# Side-chain replacements in a minibinder against a response regulator receiver protein

A phenylalanine on one of the target's helices was the most distinctive residue of this site, an aromatic ring among small side chains, with acidic residues toward the edges. The target was a response regulator receiver protein from Hyphomicrobiales, and the binder was a helical miniprotein of 67 residues.

Target sequence: MPVGKKAVAVVDDDEAVLDATSSFLEALGYDARAFNSGEAFLASMAGSDVSCLLTDVNMPGISGIELQDRVRQQRPALPVIMMTALTDDALRRRALAGGARDLLRKPLVADELIRCLEETIGA

Starting binder sequence: SNMTRAEKEKRAAKLERFIEVFAEFFKIIAENPELMTEHTMKIVKIKFPQFQEKARELREVKAELGQ

Backbone model:
């Protein structure tokens, strides 16, 4: 299953969710790189070897949508997967139009996350 | 006691959130046996004792709050 650990950046201001999501990614064989804000991730992005960004949408400071826009400008090849407690169609269209690979609903369902990561990183 | 009532309530809320999130994490692993890999078991061995200790602490803090 793991053939060279792929690094996944995880951004969420909820400490419990950040810890659990990171733990789940590690259990799947990924190298989880945890950030408690979009700003913290952006500060580390130059030189980062992450293969994917998994980010919450609703965060204090930089939202997941704004983070996606900044990532698209600086690292357009870095795929972005968003997570949200919200499920309305307008949010989904906006995220996908901005280049997100997918928009997952929280609480995360294991099968959805696994599928999305495999499709995004090429498992 | 070292904590005020407000500090105890904040701690209880933080513990409740952790327990809620990690109860779901362990449920997912239990329901998906294909996830029982060496990597998963290493994580479980670290996180499950933390979960048990936080659950014990929550019960103590709630008792101190009269809940």
């Amino acid at each position: 299953m793991p053939v060279g650990k792929k690094a996944v950046a995880v951004v969420d201001d909820d400490e419990a969710v950040l810890d659990a999501t990171s733990s789940f990614l590690e259990a799947l064989g990924y190298d989880a790189r945890a950030f408690n804000s979009g700003e913290a991730f952006l500060a580390s992005m130059a030189g980062s070897d992450v293969s994917c960004l998994l980010t919450d949408v609703n965060m204090p400071g930089i939202s997941g949508i704004e983070l996606q826009d900044r990532v698209r400008q600086q690292r357009p090849a870095l795929p972005v997967i968003m997570m949200t407690a919200l499920t309305d169609d307008a949010l989904r269209r906006r995220a996908l139009a901005g280049g997100a690979r997918d928009l997952l609903r929280k609480p995360l369902v294991a099968d959805e996350l696994i599928r999305c990561l495999e499709e995004t990183i090429g498992a | 006691s070292n904590m005020t009532r407000a500090e105890k309530e904040k701690r209880a809320a933080k513990l409740e959130r952790f327990i809620e999130v990690f109860a779901e994490f362990f449920k997912i692993i239990a329901e998906n046996p294909e996830l029982m890999t060496e990597h998963t078991m290493k994580i479980v061995k670290i996180k499950f004792p933390q979960f048990q200790e936080k659950a014990r602490e929550l019960r103590e803090v709630k008792a101190e709050l009269g809940q």

Every structure and effect described here came from a computed prediction of the interface, and none was measured. Each candidate was made from the best design so far, the incumbent, and compared with it.

## 1. R17N

R17, on the binder's first helix, formed a salt bridge with target D14. The takeaway for R17N was that predicted binding held about steady. N17 hydrogen-bonded to the same aspartate, suggesting that a neutral polar partner could serve about as well as a charged one. The starting design remained the incumbent.

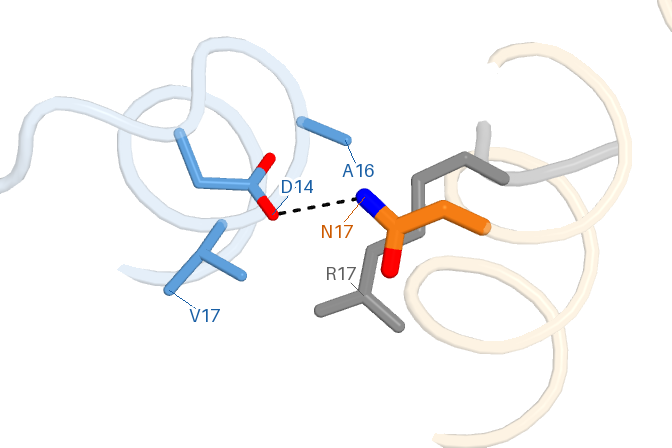
R17N beside target D14, A16 and V17, with the old side chain in gray, the new one in orange and target residues in blue. The close-ups each come from a single predicted structure, whose polar contacts are dashed; a bond that most other predictions lack is treated as absent in the text.

## 2. T40V

T40, on the binder's second helix, rested against target A27 and hydrogen-bonded to its backbone. What T40V produced was far weaker predicted binding, and the replacement was dropped. The complex could not be modelled reliably. Valine is close to threonine in size but has a methyl in place of the hydroxyl, so it may have kept the bulk while losing the bond that compensated for it.

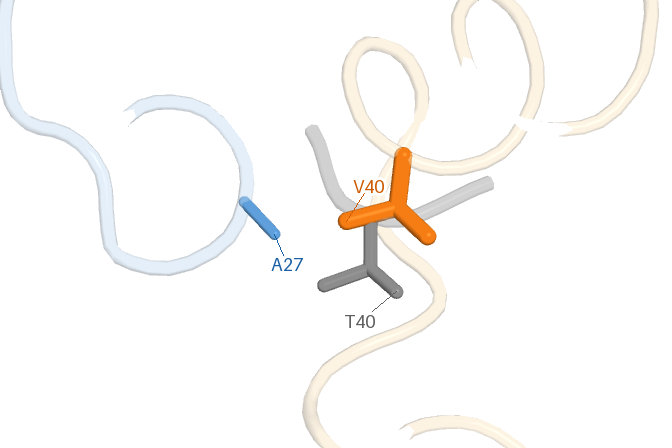
T40V on the binder, next to target A27.

## 3. T40L

Leucine was next to replace binder T40, with its packing and hydrogen bond at target A27. Due to T40L, the modelled interaction was severely undermined, and threonine stayed. Again no dependable arrangement of the two chains emerged. A larger nonpolar side chain plausibly had too little room this close to the target backbone.

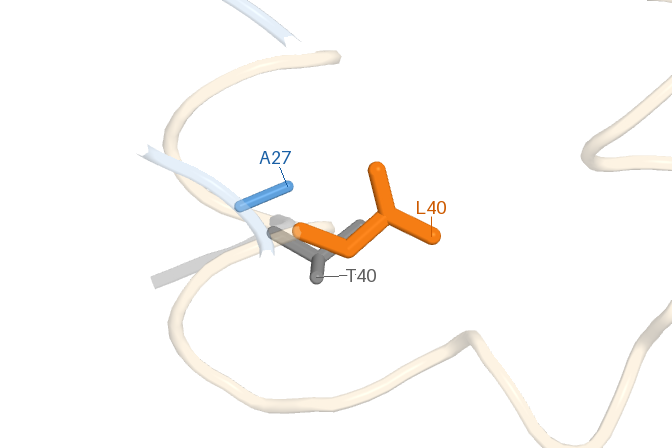
T40L shown with target A27.

## 4. T40A

This candidate shortened the same threonine, facing target A27, to alanine. For T40A, the takeaway was that predicted binding improved, and the candidate became the incumbent.

A40 still lay against target A27, and the two residues now shared a hydrogen bond between their backbones. The hydroxyl was therefore dispensable. Taken with valine and leucine, alanine suggested a tight spot where a small side chain let the helices approach closely.

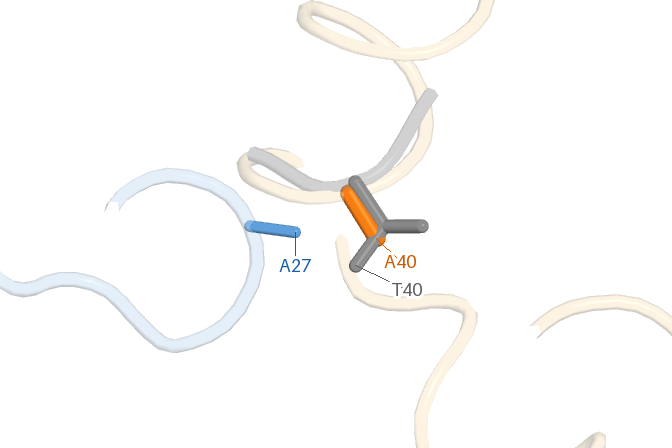
T40A opposite target A27.

## 5. V21Y and F22V

Two neighbors on the binder's first helix changed together: V21, which touched target A16 and V17, and F22, which lay across target D19, A20 and S23. What V21Y and F22V produced was much weaker computed binding, and neither was kept.

The binder could not be placed with confidence. Tyrosine may have crowded the space that valine filled, while shrinking position 22 may have given up useful packing, but the paired change could not separate these effects.

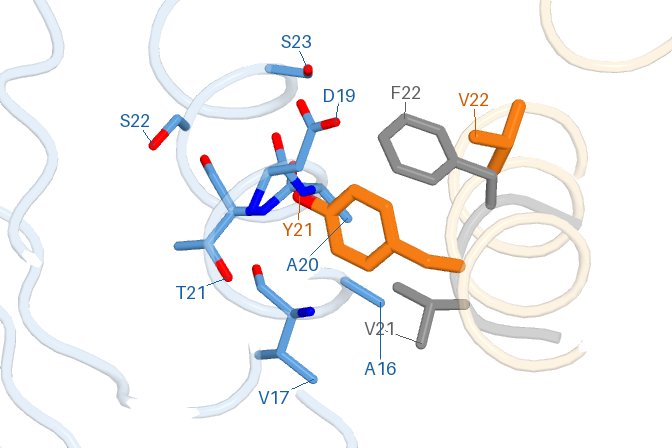
V21Y and F22V laid onto the earlier design's pose, with target residues including A16, V17, D19, A20 and S23.

## 6. K47E

K47, on the binder's second helix, made a salt bridge with target D19. Due to K47E, the predicted interaction was badly undermined, and the incumbent stood. No trustworthy pose remained to inspect. The likely cause was that reversing the charge both removed the salt bridge and set one carboxylate against another.

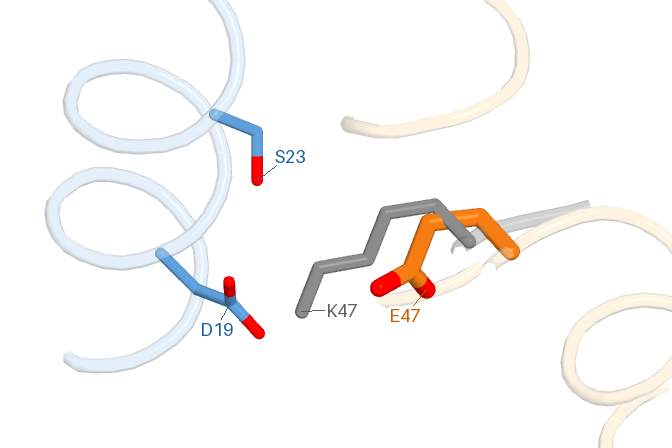
K47E overlaid on the earlier design's pose, near target D19 and S23.

## 7. K47N

The lysine paired with target D19 was then exchanged for neutral asparagine. The takeaway for K47N was that predicted binding deteriorated sharply, so K47 was retained. The binder's placement was again uncertain. Since asparagine carries no charge, repulsion alone could not explain both results at this position, and lysine's positive charge and reach probably mattered in themselves.

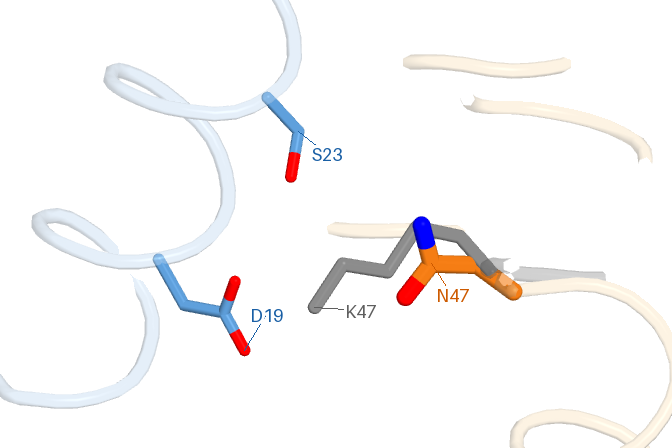
K47N overlaid on the earlier design's pose, with target D19 and S23.

## 8. H39K

H39, on the binder's second helix, sat against target A27 and G29. What H39K produced was essentially unaltered binding in the prediction. K39 only grazed target E26, A27 and G29, which suggested that the histidine's packing contributed little at this stage. The incumbent kept H39.

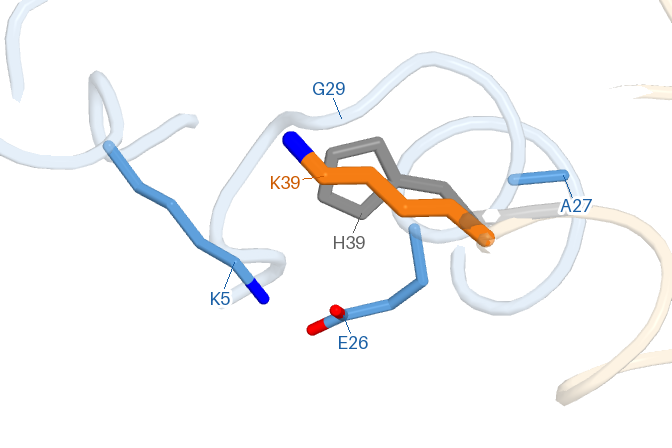
H39K with target K5, E26, A27 and G29.

## 9. I28Q

I28, on the binder's first helix, leaned on F24, the target's distinctive phenylalanine. Due to I28Q, the modelled interaction was greatly reinforced. This candidate became the incumbent, carrying I28Q along with T40A.

Q28 kept the contact with F24, reached target V109 and A110, and hydrogen-bonded to the A110 backbone. Nearby, binder N32 gained a hydrogen bond to target D111, and binder L35 settled against target A27 and L28. Glutamine seemed to suit this boundary because its methylenes could cover the ring while its amide met a polar backbone group, perhaps seating the adjoining binder loop as well.

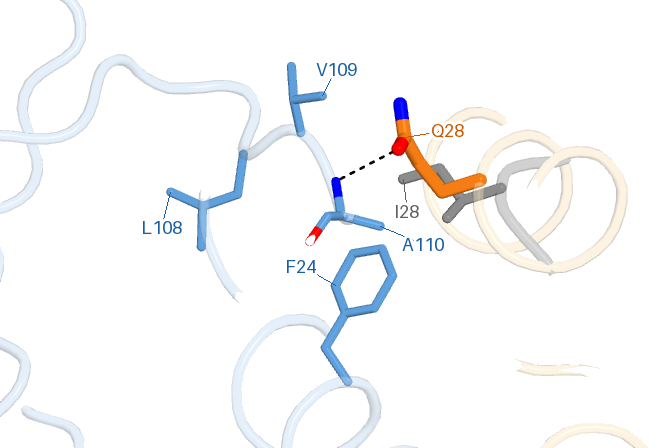
I28Q among target F24, L108, V109 and A110.

## 10. M36H and P49R

Neither M36, in the binder's loop, nor P49, in its second helix, had a consistent contact with the target. The takeaway for M36H with P49R was that predicted binding improved, and both passed into the new incumbent.

The new residues made no lasting contact either, although binder H39 gained a hydrogen bond to the backbone of target E26 and lost its packing against G29. The contacts did not clearly explain the gain. Removing a proline may have steadied the helix, but neither replacement was tested alone.

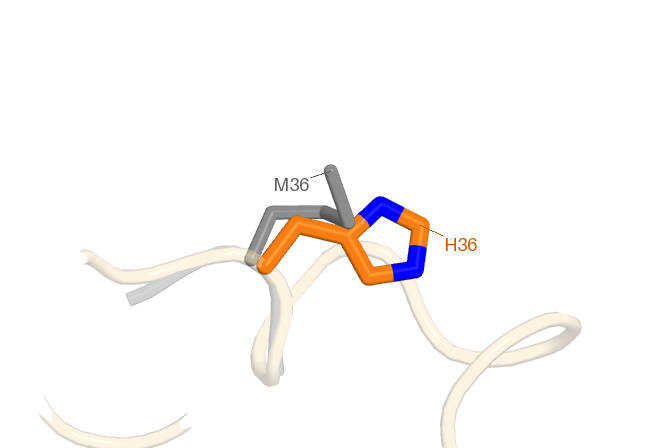
M36H on the binder, with no target residue close enough to be drawn.

## 11. F25W

F25, on the binder's first helix, lay against target S23 and F24. What F25W produced was about the same computed binding, and it was not carried forward. W25 preserved those contacts, extended to target A20 and hydrogen-bonded to its backbone. The site apparently accepted either aromatic ring, and the added contacts brought no evident benefit.

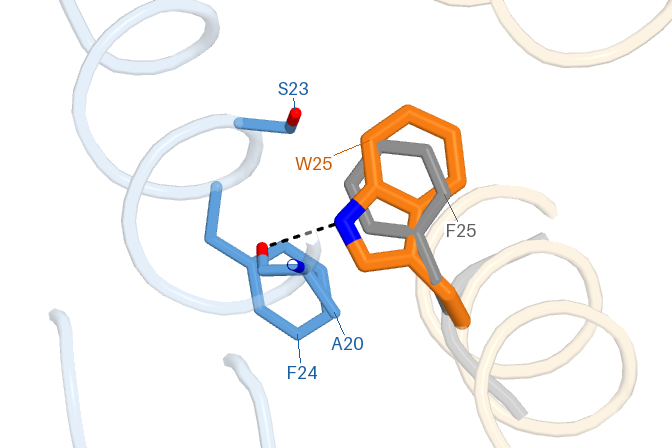
F25W beside target A20, S23 and F24.

## 12. F22Y

In the incumbent, binder F22 covered target D19 and A20. With F22Y, the predicted interaction was largely undisturbed, and phenylalanine stayed.

Y22 kept that packing and added hydrogen bonds to target D19 and S23 and to the backbone of D19 and A20. Elsewhere, binder N32 lost its bond to target D111. That loss, or the cost of taking a hydroxyl out of water, may have offset the new bonds.

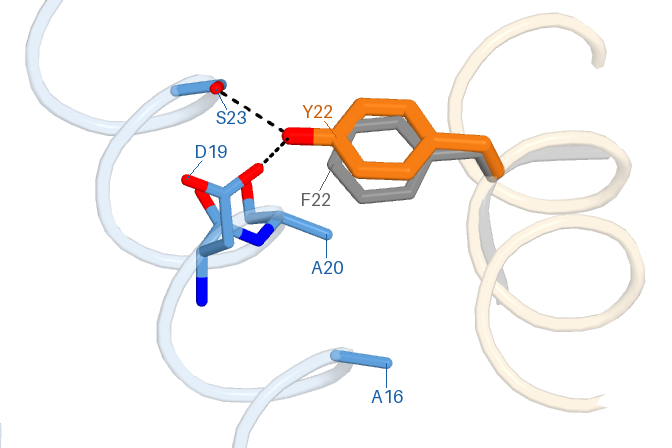
F22Y with target A16, D19, A20 and S23.

## 13. E24R

E24, on the binder's first helix, touched P107 in a target loop. The takeaway for E24R was that predicted binding deteriorated, so E24 was retained.

R24 still touched the proline, but binder N32 no longer rested on target A110. A positive charge might have been expected to suit such an acidic site, yet the arginine found no salt bridge. It may instead have disturbed the seating of the binder's loop.

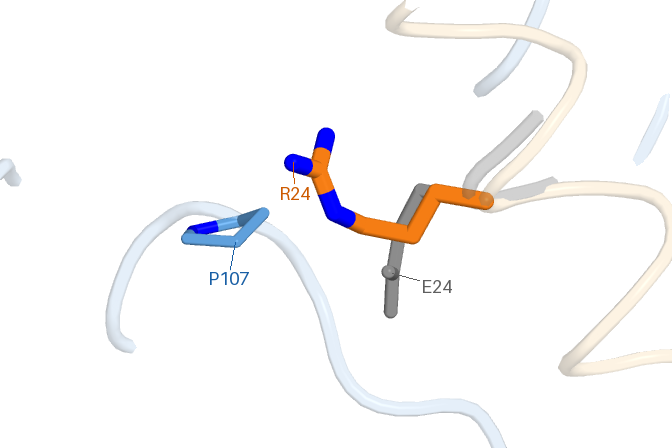
E24R next to target P107.

## 14. F22D

This replacement put a short acidic side chain where binder F22 met target D19 and A20. What F22D produced was roughly unchanged predicted binding, and the incumbent stood.

D22 had no persistent contact with the target, and the binder adopted a different pose, possibly because the new carboxylate was unfavorable near target D19. The similar outcome therefore did not show that aspartate could do the ring's job in the original arrangement.

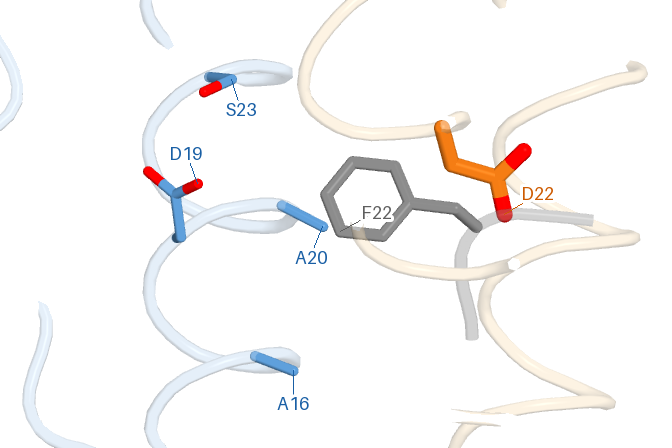
F22D shown with target A16, D19, A20 and S23.

## 15. Q28F

Binder Q28 lay against target F24 and hydrogen-bonded to the backbone of target A110. Due to Q28F, the computed interaction was strongly undermined, and glutamine stayed.

F28 touched both target residues but could not make the hydrogen bond. Binder E24 lost contact with target P107, binder N32 lost its hold on target A110 and D111, and binder E34 came close to the like charge of D111. With isoleucine and phenylalanine both well behind glutamine, this position appeared to need a polar tip as well as packing.

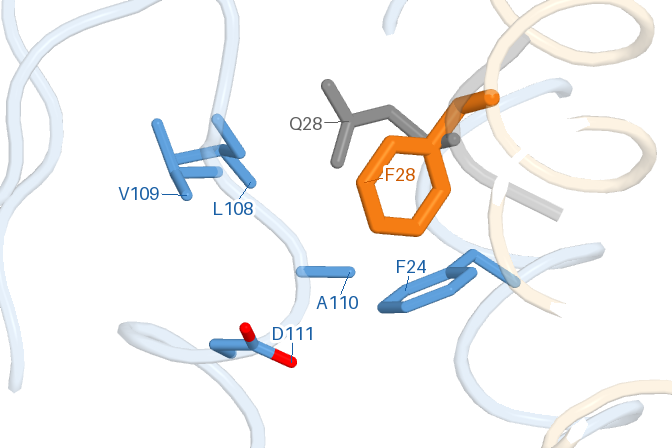
Q28F among target F24, L108, V109, A110 and D111.

## 16. I43D

I43, on the binder's second helix, rested against target E26 and A27. The takeaway for I43D was that predicted binding held about level, and the replacement was not adopted. D43 made no consistent contact, and the binder sat differently on the target. Repulsion from target E26 may have encouraged the shift, but the contacts did not explain why it cost so little.

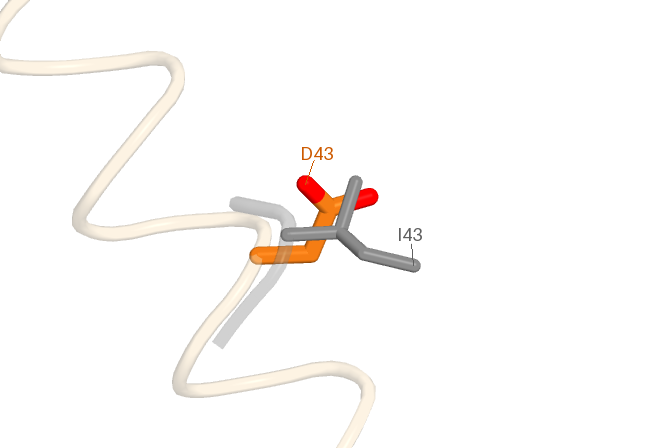
I43D with the old binder laid onto the new pose and no target residue close enough to be drawn.

## The resulting design

The best design overall was candidate 10, which carried I28Q, M36H, T40A and P49R. Its predicted binding was far better than that of the starting design, and its interface was modelled with confidence.

Final binder sequence: SNMTRAEKEKRAAKLERFIEVFAEFFKQIAENPELHTEHAMKIVKIKFRQFQEKARELREVKAELGQ

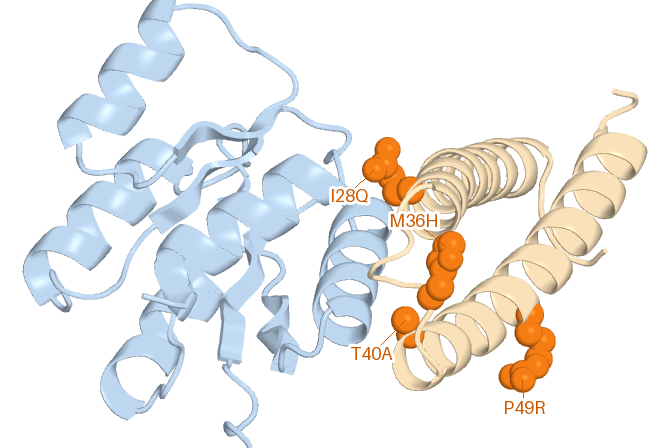
The whole final complex, with the target in pale blue, the binder in pale orange and the side chains that differ from the start as orange spheres.

## What this target wants from a binder

The predictions favored nonpolar cover around target F24, supplied by binder F25, I29 and L35, with tryptophan also accepted at position 25. Beside that cover, they strongly preferred glutamine at binder position 28, where it could both touch the ring and hydrogen-bond to the backbone of target A110. On the binder's second helix, they favored a small residue, alanine, at position 40 against target A27, and a long, positive lysine at position 47 opposite target D19.

Binder positions 17 and 39 tolerated the polar alternatives tried, and position 22 accepted tyrosine, although extra hydrogen bonds alone did not improve predicted binding. Aspartate at 22 or 43 was tolerated only with a changed pose, so an aromatic ring and a nonpolar side chain, respectively, remained the better supported choices for this arrangement. M36H and P49R were favored as a pair, away from direct contact.

The changes to avoid in the binder, according to the predictions, were valine or leucine at 40, an acidic or short neutral residue at 47, a purely hydrophobic residue at 28, arginine at 24, and the combination of V21Y with F22V.